# Reading a Strand-and-Loop Surface: A Minibinder on a T9SS Sorting Domain

The target is a T9SS type A sorting domain-containing protein from *Hymenobacter*. Domains of this family direct proteins to the type IX secretion system. The binder is a small single-chain protein.

Target sequence: MTLPAGVQTVQFYIVANTTAADELWTIDDVTVGSSAPLPVELTAFEALRQNNAVLLKWATASEKNNDRFSVERSADGKDFKAIATVRGSGSTTKTTSYSVTDKEPLTGLNYYRLRQIDTEGQFSYSPVRVVQVGAAAFAYPSPATNRLNVPVALASSAYRVVNSVGQTVLRGVVPASGVVEVSKLPTGSYFLQIGEGKDQVTQRFLRKD

Starting binder sequence: SIYILIAEVPTDDLHIVIPMIANNGFEIEDVYLDEDEGYAIAKVKFKGKEYTFKLEKKGDTVRVYLVQ

This is the structural model for those sequences.
């Protein structure tokens, strides 16, 4: 599967041709979006980067039997861990504001959500907020099942995959697609190395079935 | 707002598209992601300029729109 030389091309085109968008299509083009805003039970949920921390803020218009919020964080948007618990207000019709600071966010992408837990133990989730802290990982996903996607700008560079004891277990050349096949690797932790010398980039990833 | 289709990615997974944006030189400032409704709004920076993208899940693809 090939990702996205086209995305880079489209990105460059838009930046270079800032007036073209209004002139490309008529008003009957379906790309003129009409998505309605979704209703939300929270009045706000924000994640704000503050140096090397993330401030999480939220507010409710009202609460019914709300015991607590669990603030959860994930590196990939799939495996969330609780990082804080904040007591709810029980039942109230008054707007209530809350905040928590994540003082040790992950390097790269940080996915946050609230898990609202009522007094009976039932729960619901907020929408997710994603904040980047530091440089993003260049290869994804991690954990990987079959493949890693790397920037297509690295196409034709040599790559190696090294296991936890320093042995090279895969090598090759990054294809034009930017896809590195990893399905042959056992489940475990690995390092992907691309390029040589001072231009070498390295990233840890997890291989999982 | 005006939505201009700028990319269509052959995946049904929004979680792949967000890091793809970061890997194409956009610094992620903030993403609002609603998996249940299948969309995201991403505020990003590229060469000092800010952009807003809307990502929509459409069957087996994710469409990326520039929001103006």
């Amino acid at each position: 599967m090939t990702l996205p030389a086209g995305v880079q091309t489209v990105q460059f085109y838009i930046v270079a041709n800032t007036t073209a968008a209004d002139e490309l299509w008529t008003i009957d083009d379906v790309t003129v979006g009409s998505s309605a805003p979704l209703p939300v039970e929270l009045t706000a949920f924000e994640a704000l980067r503050q140096n090397n921390a993330v401030l999480l803020k939220w507010a409710t218009a009202s609460e019914k039997n709300n015991d607590r919020f669990s603030v959860e964080r994930s590196a990939d948007g799939k495996d969330f861990k609780a990082i804080a618990t904040v007591r709810g207000s029980g039942s109230t019709t008054k707007t209530t504001s809350y905040s928590v600071t994540d003082k040790e966010p992950l390097t790269g992408l940080n996915y946050y959500r609230l898990r609202q837990i009522d007094t009976e133990g039932q729960f619901s989730y907020s929408p997710v907020r994603v904040v980047q802290v530091g440089a993003a990982a260049f290869a994804y996903p991690s954990p990987a099942t079959n493949r890693l996607n790397v920037p297509v700008a690295l196409a034709s560079s040599a790559y190696r995959v090294v296991n936890s004891v320093g042995q090279t277990v895969l090598r090759g050349v990054v294809p034009a697609s930017g896809v590195v096949e990893v399905s042959k690797l056992p489940t475990g932790s690995y390092f992907l190395q691309i390029g040589e010398g001072k231009d070498q980039v390295t990233q840890r990833f997890l291989r999982k079935d | 707002s005006i939505y201009i289709l700028i990319a269509e990615v052959p995946t049904d997974d929004l979680h792949i598209v967000i890091p793809m944006i970061a890997n194409n030189g956009f610094e992620i400032e903030d993403v609002y992601l609603d998996e249940d409704e299948g969309y995201a709004i991403a505020k990003v920076k590229f060469k000092g300029k800010e952009y807003t993208f809307k990502l929509e899940k459409k069957g087996d693809t994710v469409r990326v729109y520039l929001v103006q």

The site combines target strands, including Leu109, Tyr111 and the run from Val128 to Gln132, with loops that contribute Gly77, Lys78, Phe138, Tyr140 and Pro151. The binder meets it with a helix and a strand. Its second strand pairs with the target's edge through backbone hydrogen bonds, from binder Val31 to target Val130 and from binder Leu33 to target Val128. Three binder acids form salt bridges with target bases: Asp13 with Lys78, Glu27 with Arg49, and Asp30 with Arg129. On the binder's helix, His15 lies against Gly77, Lys78 and Tyr111, while Asn23 reaches Phe138 and Pro151.

Structures and outcomes alike are computed, not measured; they are plausible predictions that no experiment has confirmed.

## 1. I4M

Once I4M is made, the binder is predicted to grip the target about as tightly as the working design does. Ile4, on the binder's first strand, has no lasting contact with the target. Met4 only grazes target Asn17, in a shifted pose where binder Tyr32 meets target Val30 and binder Tyr51 meets target Ile14. These contacts do not explain why the prediction stays level. The working design keeps Ile4.

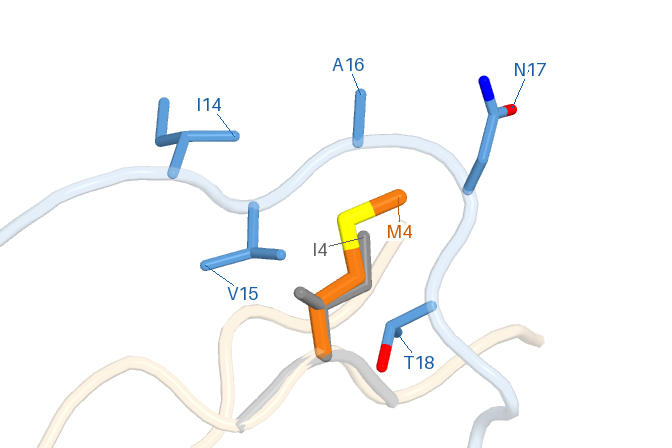
I4M, with the old side chain in gray, the new one in orange and target residues Ile14, Val15, Ala16, Asn17 and Thr18 in blue; the old binder is laid onto the new pose. The close-ups each come from a single predicted structure, whose polar contacts are dashed; a bond that most other predictions lack is treated as absent in the text.

## 2. V31Q

Note: V31Q is expected to weaken the complex with the target severely. Val31, on the binder's second strand, rests against target Val130 and shares a backbone-to-backbone hydrogen bond with it. With Gln31, the model finds no placement it can trust, so no new contacts can be read. A likely reason is that a polar side chain replaces a nonpolar one beside a nonpolar valine. The working design keeps Val31.

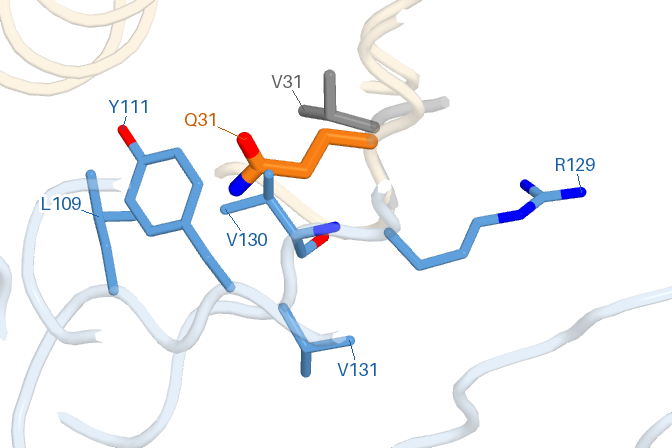
V31Q, with the variant laid onto the earlier design's pose near target Leu109, Tyr111, Arg129, Val130 and Val131.

## 3. E29L

Our calculations indicate that E29L favors complex formation with the target. Glu29, on the binder's second strand, makes only slight contact with target Val130. Leu29 lightly touches both Val130 and Val131 as the pose shifts. The gain may come from putting a nonpolar side chain, rather than a charged one, near these valines, though such light contacts are thin evidence. Leu29 is carried forward.

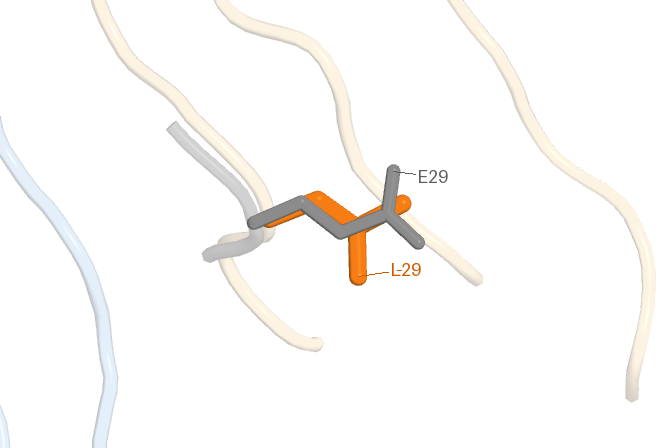
E29L, in a close-up where no target residue is near enough to be drawn.

## 4. N23R

If N23R is made, binding to the target is likely to be better. Asn23, on the binder's helix, uses its side chain to hydrogen-bond to the backbone of target Phe138, and it also touches Pro151. Arg23 gives up that hydrogen bond and the proline, but stays against Phe138 and adds Tyr140. In the shifted pose, binder Ile18 loses Val130 and binder Pro19 loses Tyr140. The longer side chain may compensate by covering more of the target's aromatic surface. Arg23 joins Leu29 in the working design.

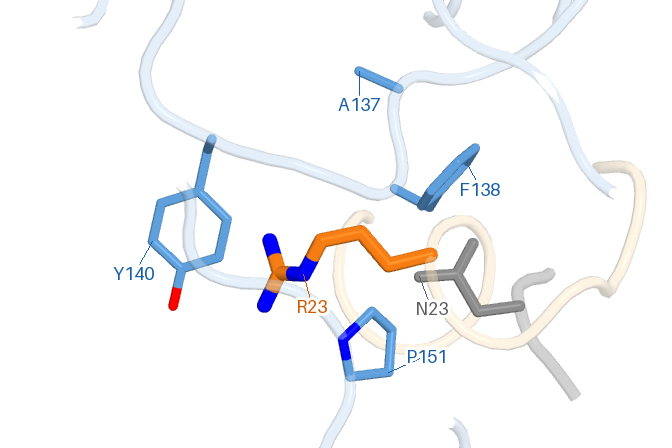
N23R, beside target Ala137, Phe138, Tyr140 and Pro151.

## 5. V31A

Once V31A is made, the binder is predicted to hold the target about as tightly as the working design does. Ala31 keeps both of Val31's interactions with target Val130: the side-chain contact and the backbone-to-backbone hydrogen bond. The pose shifts, but the smaller side chain is still nonpolar, which may be why little changes. The working design keeps Val31.

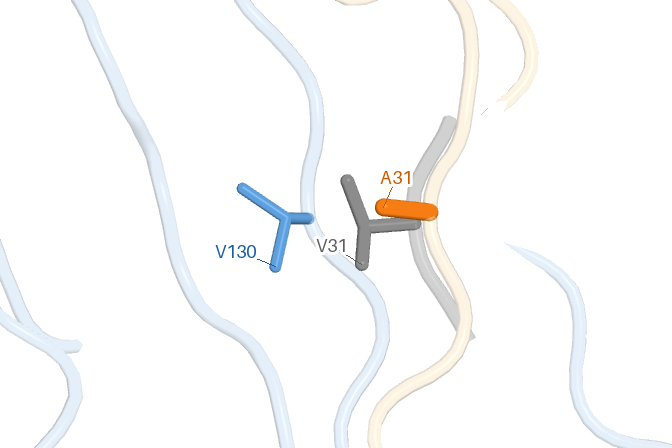
V31A, beside target Val130.

## 6. H15Y

Note: H15Y is expected to strengthen the complex with the target. In the working design, His15 on the binder's helix lies against target Gly77, Lys78 and Tyr111. Tyr15 meets the same three residues. Elsewhere the pose shifts, so that binder Ile18 gains target Val130 while the side chain of binder Leu33 leaves Val128. The larger aromatic ring plausibly fills this patch better than histidine does. Tyr15 is carried forward with Leu29 and Arg23.

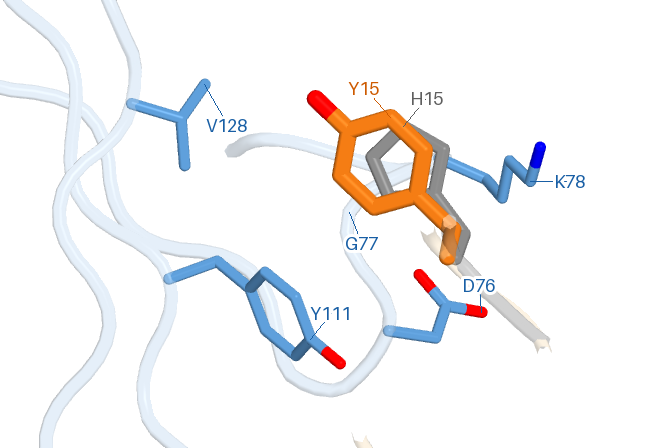
H15Y, beside target Asp76, Gly77, Lys78, Tyr111 and Val128.

## 7. I18W

Our calculations indicate that I18W strongly disfavors complex formation with the target. Ile18, on the binder's helix, sits against target Val130. For Trp18 the model offers no reliable pose, so its contacts cannot be described. The much larger side chain may simply not fit between helix and target. The working design keeps Ile18.

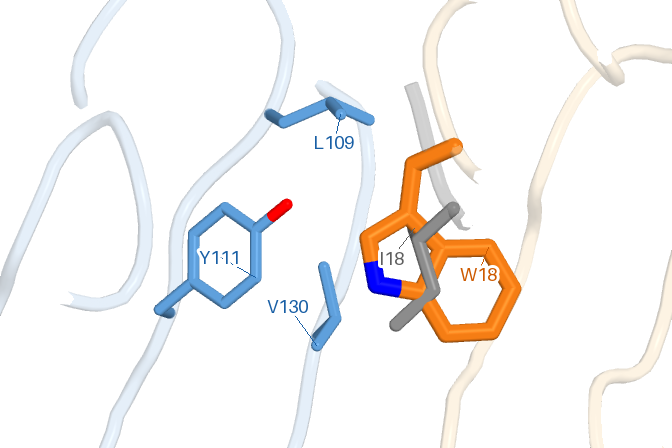
I18W, with the variant laid onto the earlier design's pose near target Leu109, Tyr111 and Val130.

## 8. D13L

If D13L is made, binding to the target is likely to be far poorer. Asp13, in the loop before the binder's helix, forms a salt bridge with target Lys78. Leucine has no charge and cannot form one. The model no longer places the binder with any certainty, and loss of the charge pair is a reasonable suspect. The working design keeps Asp13.

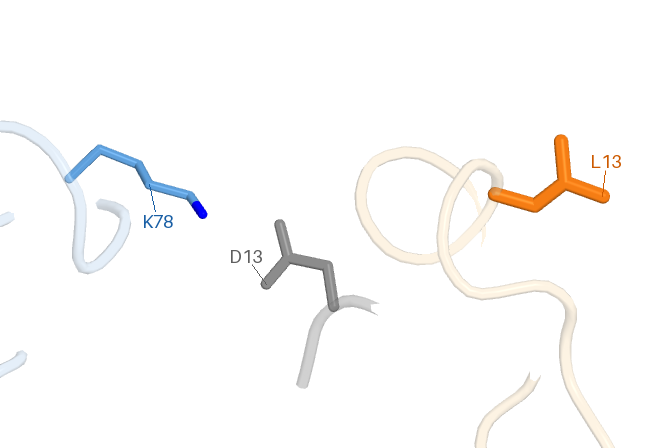
D13L, with the variant laid onto the earlier design's pose near target Lys78.

## 9. K47R

Once K47R is made, the binder is predicted to grip the target about as tightly as the working design does. Lys47 lies in a binder loop with no lasting contact to the target, and Arg47 has none either. The positive charge is also unchanged, so a level result is unsurprising. Binder Pro19 does lose its contact with target Leu109, without visible cost in the prediction. The working design keeps Lys47.

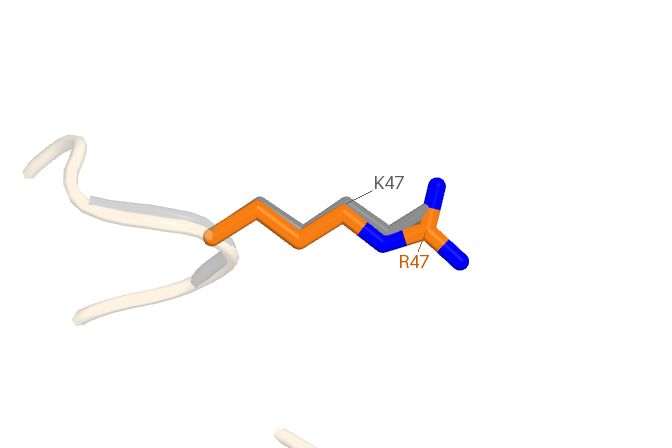
K47R, with the old binder laid onto the new pose and no target residue near enough to be drawn.

## 10. D13Y

Note: D13Y is expected to weaken the complex with the target. Asp13 again gives up its salt bridge with target Lys78, and Tyr13 finds no stable partner in its place. The pose shifts: binder Tyr15 gains a hydrogen bond from its backbone to Tyr111 but leaves Lys78, and binder Ile18 leaves Val130. An aromatic ring probably cannot replace the lost negative charge beside a lysine. The working design keeps Asp13.

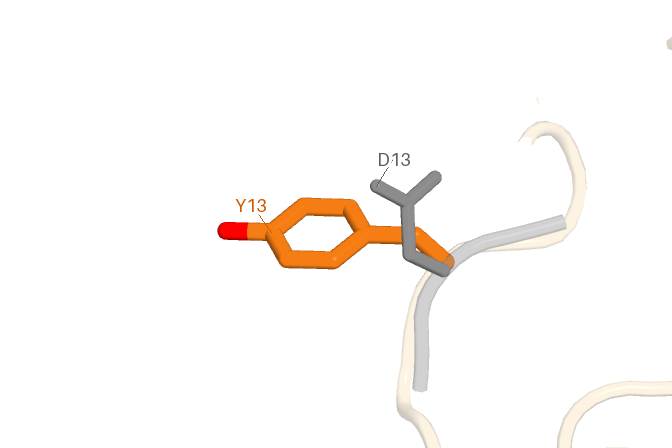
D13Y, with the old binder laid onto the new pose and no target residue near enough to be drawn.

## 11. V31A, with Tyr15 in place

Our calculations indicate that V31A, tried again now that the working design carries Tyr15, is neutral toward complex formation with the target. Ala31 once more keeps the nonpolar contact and the backbone-to-backbone hydrogen bond with target Val130. Around it, binder Ile28 gains Val130 as binder Ile18 loses it. This exchange may help keep the balance. The working design keeps Val31.

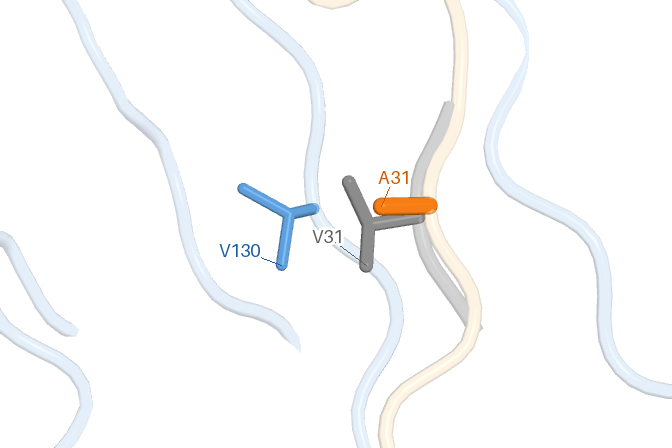
V31A in the design carrying Tyr15, with the old binder laid onto the new pose beside target Val130.

## 12. G25L

If G25L is made, binding to the target is likely to be comparable. Gly25, in the loop between the binder's helix and second strand, has no lasting contact with the target. Leu25 reaches Phe138, Pro151 and Leu154, and binder Leu33 gains Val128. In exchange, binder Tyr15 leaves Lys78 and binder Pro19 leaves Leu109. The new nonpolar contacts may be offset by those losses. The working design keeps Gly25.

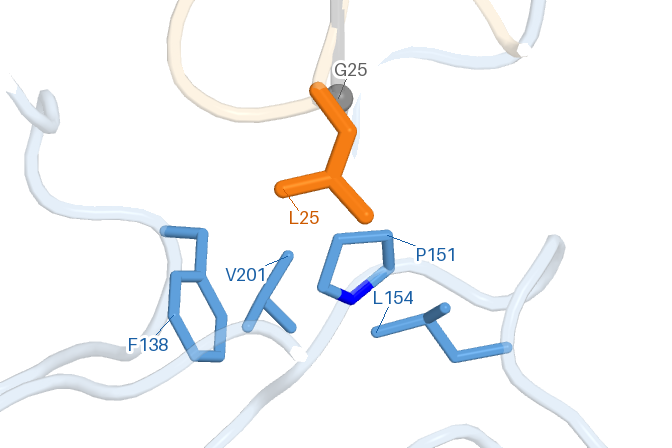
G25L, with the old binder laid onto the new pose near target Phe138, Pro151, Leu154 and Val201.

## 13. V31M

Once V31M is made, the binder is predicted to hold the target about as tightly as the working design does. Met31 preserves the side-chain contact and backbone-to-backbone hydrogen bond with target Val130. The shifted pose trades other contacts: binder Ile18 exchanges Val130 for Tyr111, Glu27 gains Gln132 and Leu33 gains Val128, while Tyr15 loses Lys78 and Pro19 loses Leu109. Methionine is longer but still nonpolar, which may be what matters beside this valine. The working design keeps Val31.

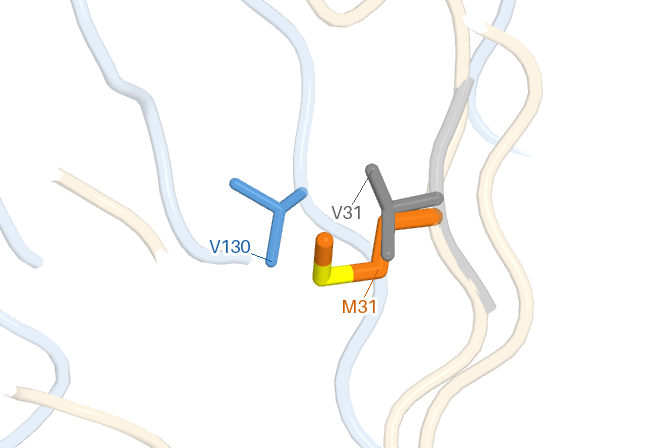
V31M, beside target Val130.

## 14. R23E

Note: R23E is expected to leave the complex with the target essentially unchanged. Arg23 lies against target Ala137, Phe138 and Tyr140. Glu23 makes only light contact with Ala137, Ala139, Tyr140 and Ser142 in a shifted pose. Reversing the charge has little predicted effect, which suggests that positive charge is not essential here; the weaker contacts alone do not explain the level result. The working design keeps Arg23.

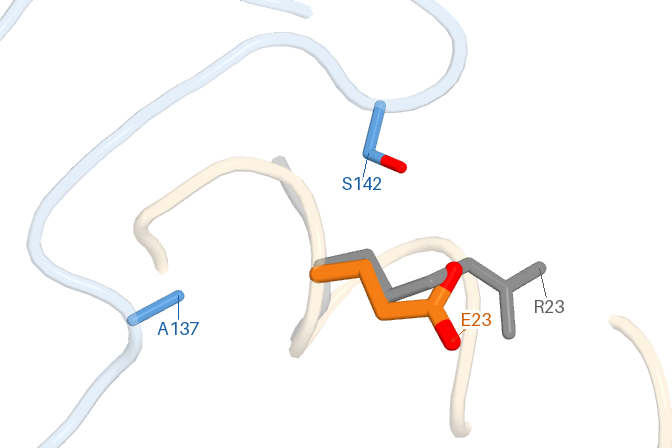
R23E, with the old binder laid onto the new pose near target Ala137 and Ser142.

## 15. Y15F

Our calculations indicate that Y15F is neutral toward complex formation with the target. Phe15 keeps Tyr15's contacts with target Gly77, Lys78 and Tyr111, adds Val128, and gains a hydrogen bond from its backbone to Tyr111. Elsewhere, binder Ile6 gains target Leu3 and binder Ile18 loses Val130. Since phenylalanine lacks tyrosine's hydroxyl, the aromatic ring is probably the more important feature. The working design keeps Tyr15.

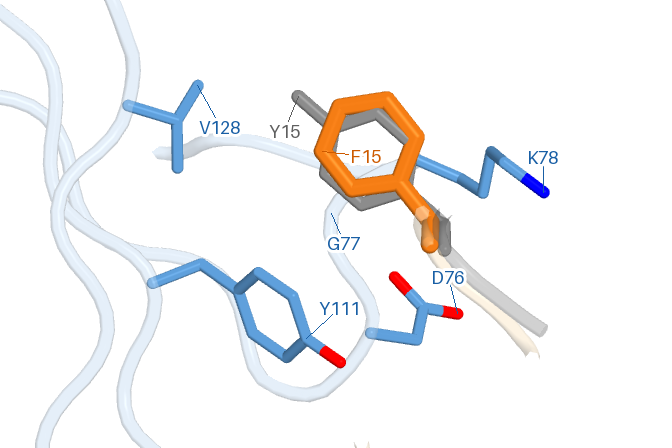
Y15F, with the old binder laid onto the new pose near target Asp76, Gly77, Lys78, Tyr111 and Val128.

## 16. L33W

If L33W is made, binding to the target is likely to be far poorer. Leu33, on the binder's second strand, shares a backbone-to-backbone hydrogen bond with target Val128. With Trp33, the model gives no trustworthy pose. The added bulk may be too much for this paired strand, though without a pose that remains a guess. The working design keeps Leu33.

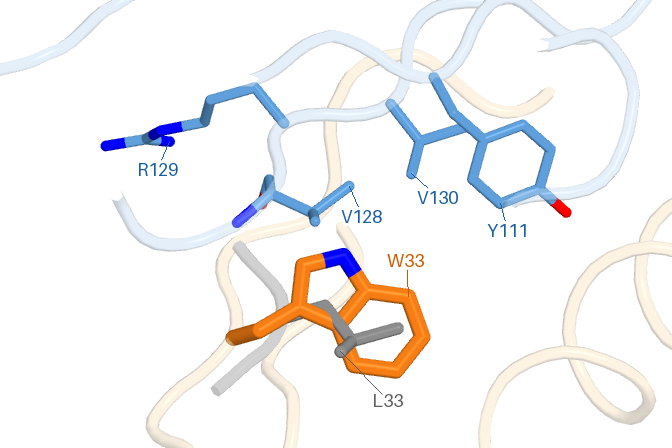
L33W, with the variant laid onto the earlier design's pose near target Tyr111, Val128, Arg129 and Val130.

## 17. L33Q

Once L33Q is made, the binder is predicted to grip the target far more loosely than the working design does. Yet Gln33 retains the backbone-to-backbone hydrogen bond with target Val128, and binder Ile28 even gains Val130 in the shifted pose. The listed contacts therefore do not account for the drop. Exchanging a nonpolar side chain for a polar one is a possible cause. The working design keeps Leu33.

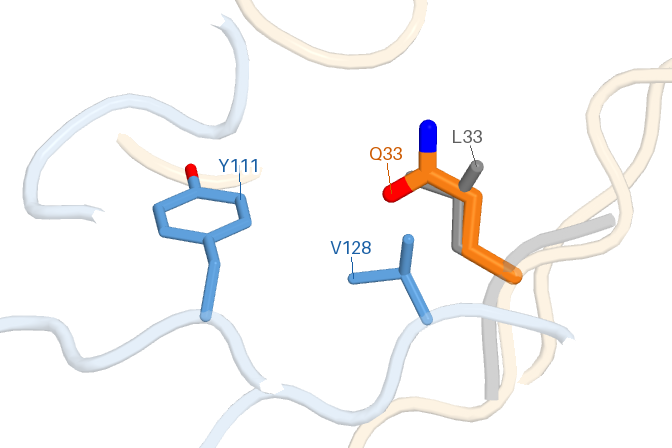
L33Q, with the old binder laid onto the new pose near target Tyr111 and Val128.

## 18. I28V

Note: I28V is expected to leave the complex with the target unchanged. Ile28, on the binder's second strand, touches target Leu109 and bonds to Gln132 through its backbone. Val28 preserves all of this, and binder Leu33 gains Val128 as the pose shifts. Valine is slightly smaller but equally nonpolar, a plausible reason for the level result. The working design keeps Ile28.

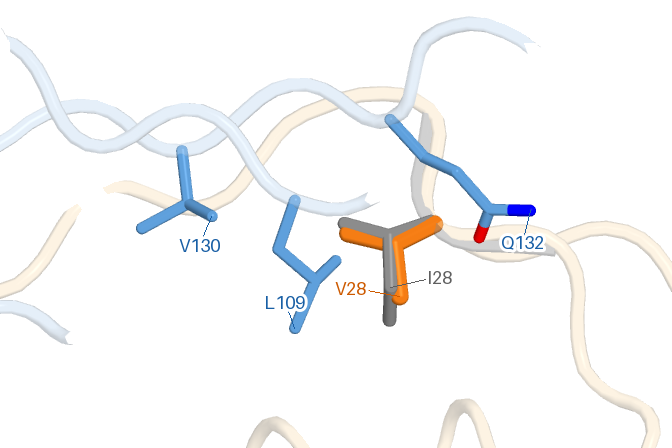
I28V, with the old binder laid onto the new pose near target Leu109, Val130 and Gln132.

## The final design

The best design overall carries E29L, N23R and H15Y, and is predicted to bind far more tightly than the starting binder.

Final binder sequence: SIYILIAEVPTDDLYIVIPMIARNGFEILDVYLDEDEGYAIAKVKFKGKEYTFKLEKKGDTVRVYLVQ

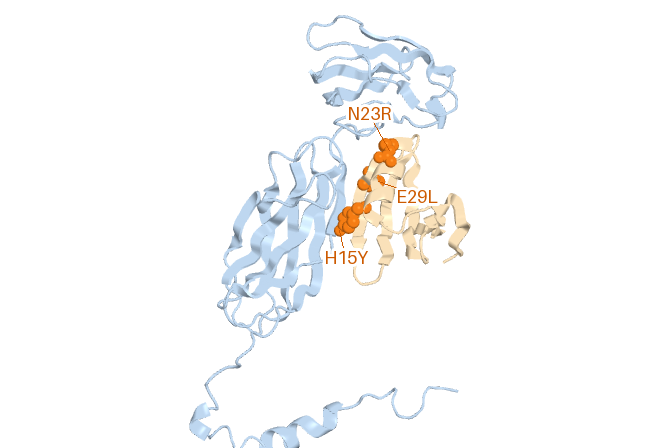
The whole final complex, with the target in pale blue, the binder in pale orange and the side chains that differ from the start shown as orange spheres.

## What this target wants from a binder

The predictions favor an acid at binder position 13, facing target Lys78: both uncharged replacements tried there are unfavorable, leucine more so than tyrosine. At position 15, they favor an aromatic ring against Gly77, Lys78 and Tyr111. Tyrosine improves on histidine, and phenylalanine does about as well as tyrosine.

Along the binder's second strand, nonpolar side chains are the safer choice. Position 31, beside Val130, tolerates valine, alanine or methionine but not glutamine. Position 33 favors leucine over both glutamine and tryptophan, so keeping the backbone pairing with Val128 is not enough by itself. Position 28 accepts isoleucine or valine. Leucine at position 29 is favored over glutamate, although its contacts are too light to make the reason certain.

On the helix, position 18 favors isoleucine over bulky tryptophan. Position 23 favors arginine over asparagine near Phe138 and Tyr140, but glutamate performs similarly to arginine, so the benefit should not be credited to positive charge. The salt bridges from Glu27 to Arg49 and from Asp30 to Arg129 persist in the final model; they are sensible to keep, though no substitution tests them.

The main things to avoid are losing the acid at 13, placing glutamine at 31 or 33, and forcing tryptophan into 18 or 33. New contacts alone are no guarantee either: leucine at 25 gains several, yet the predicted binding stays level.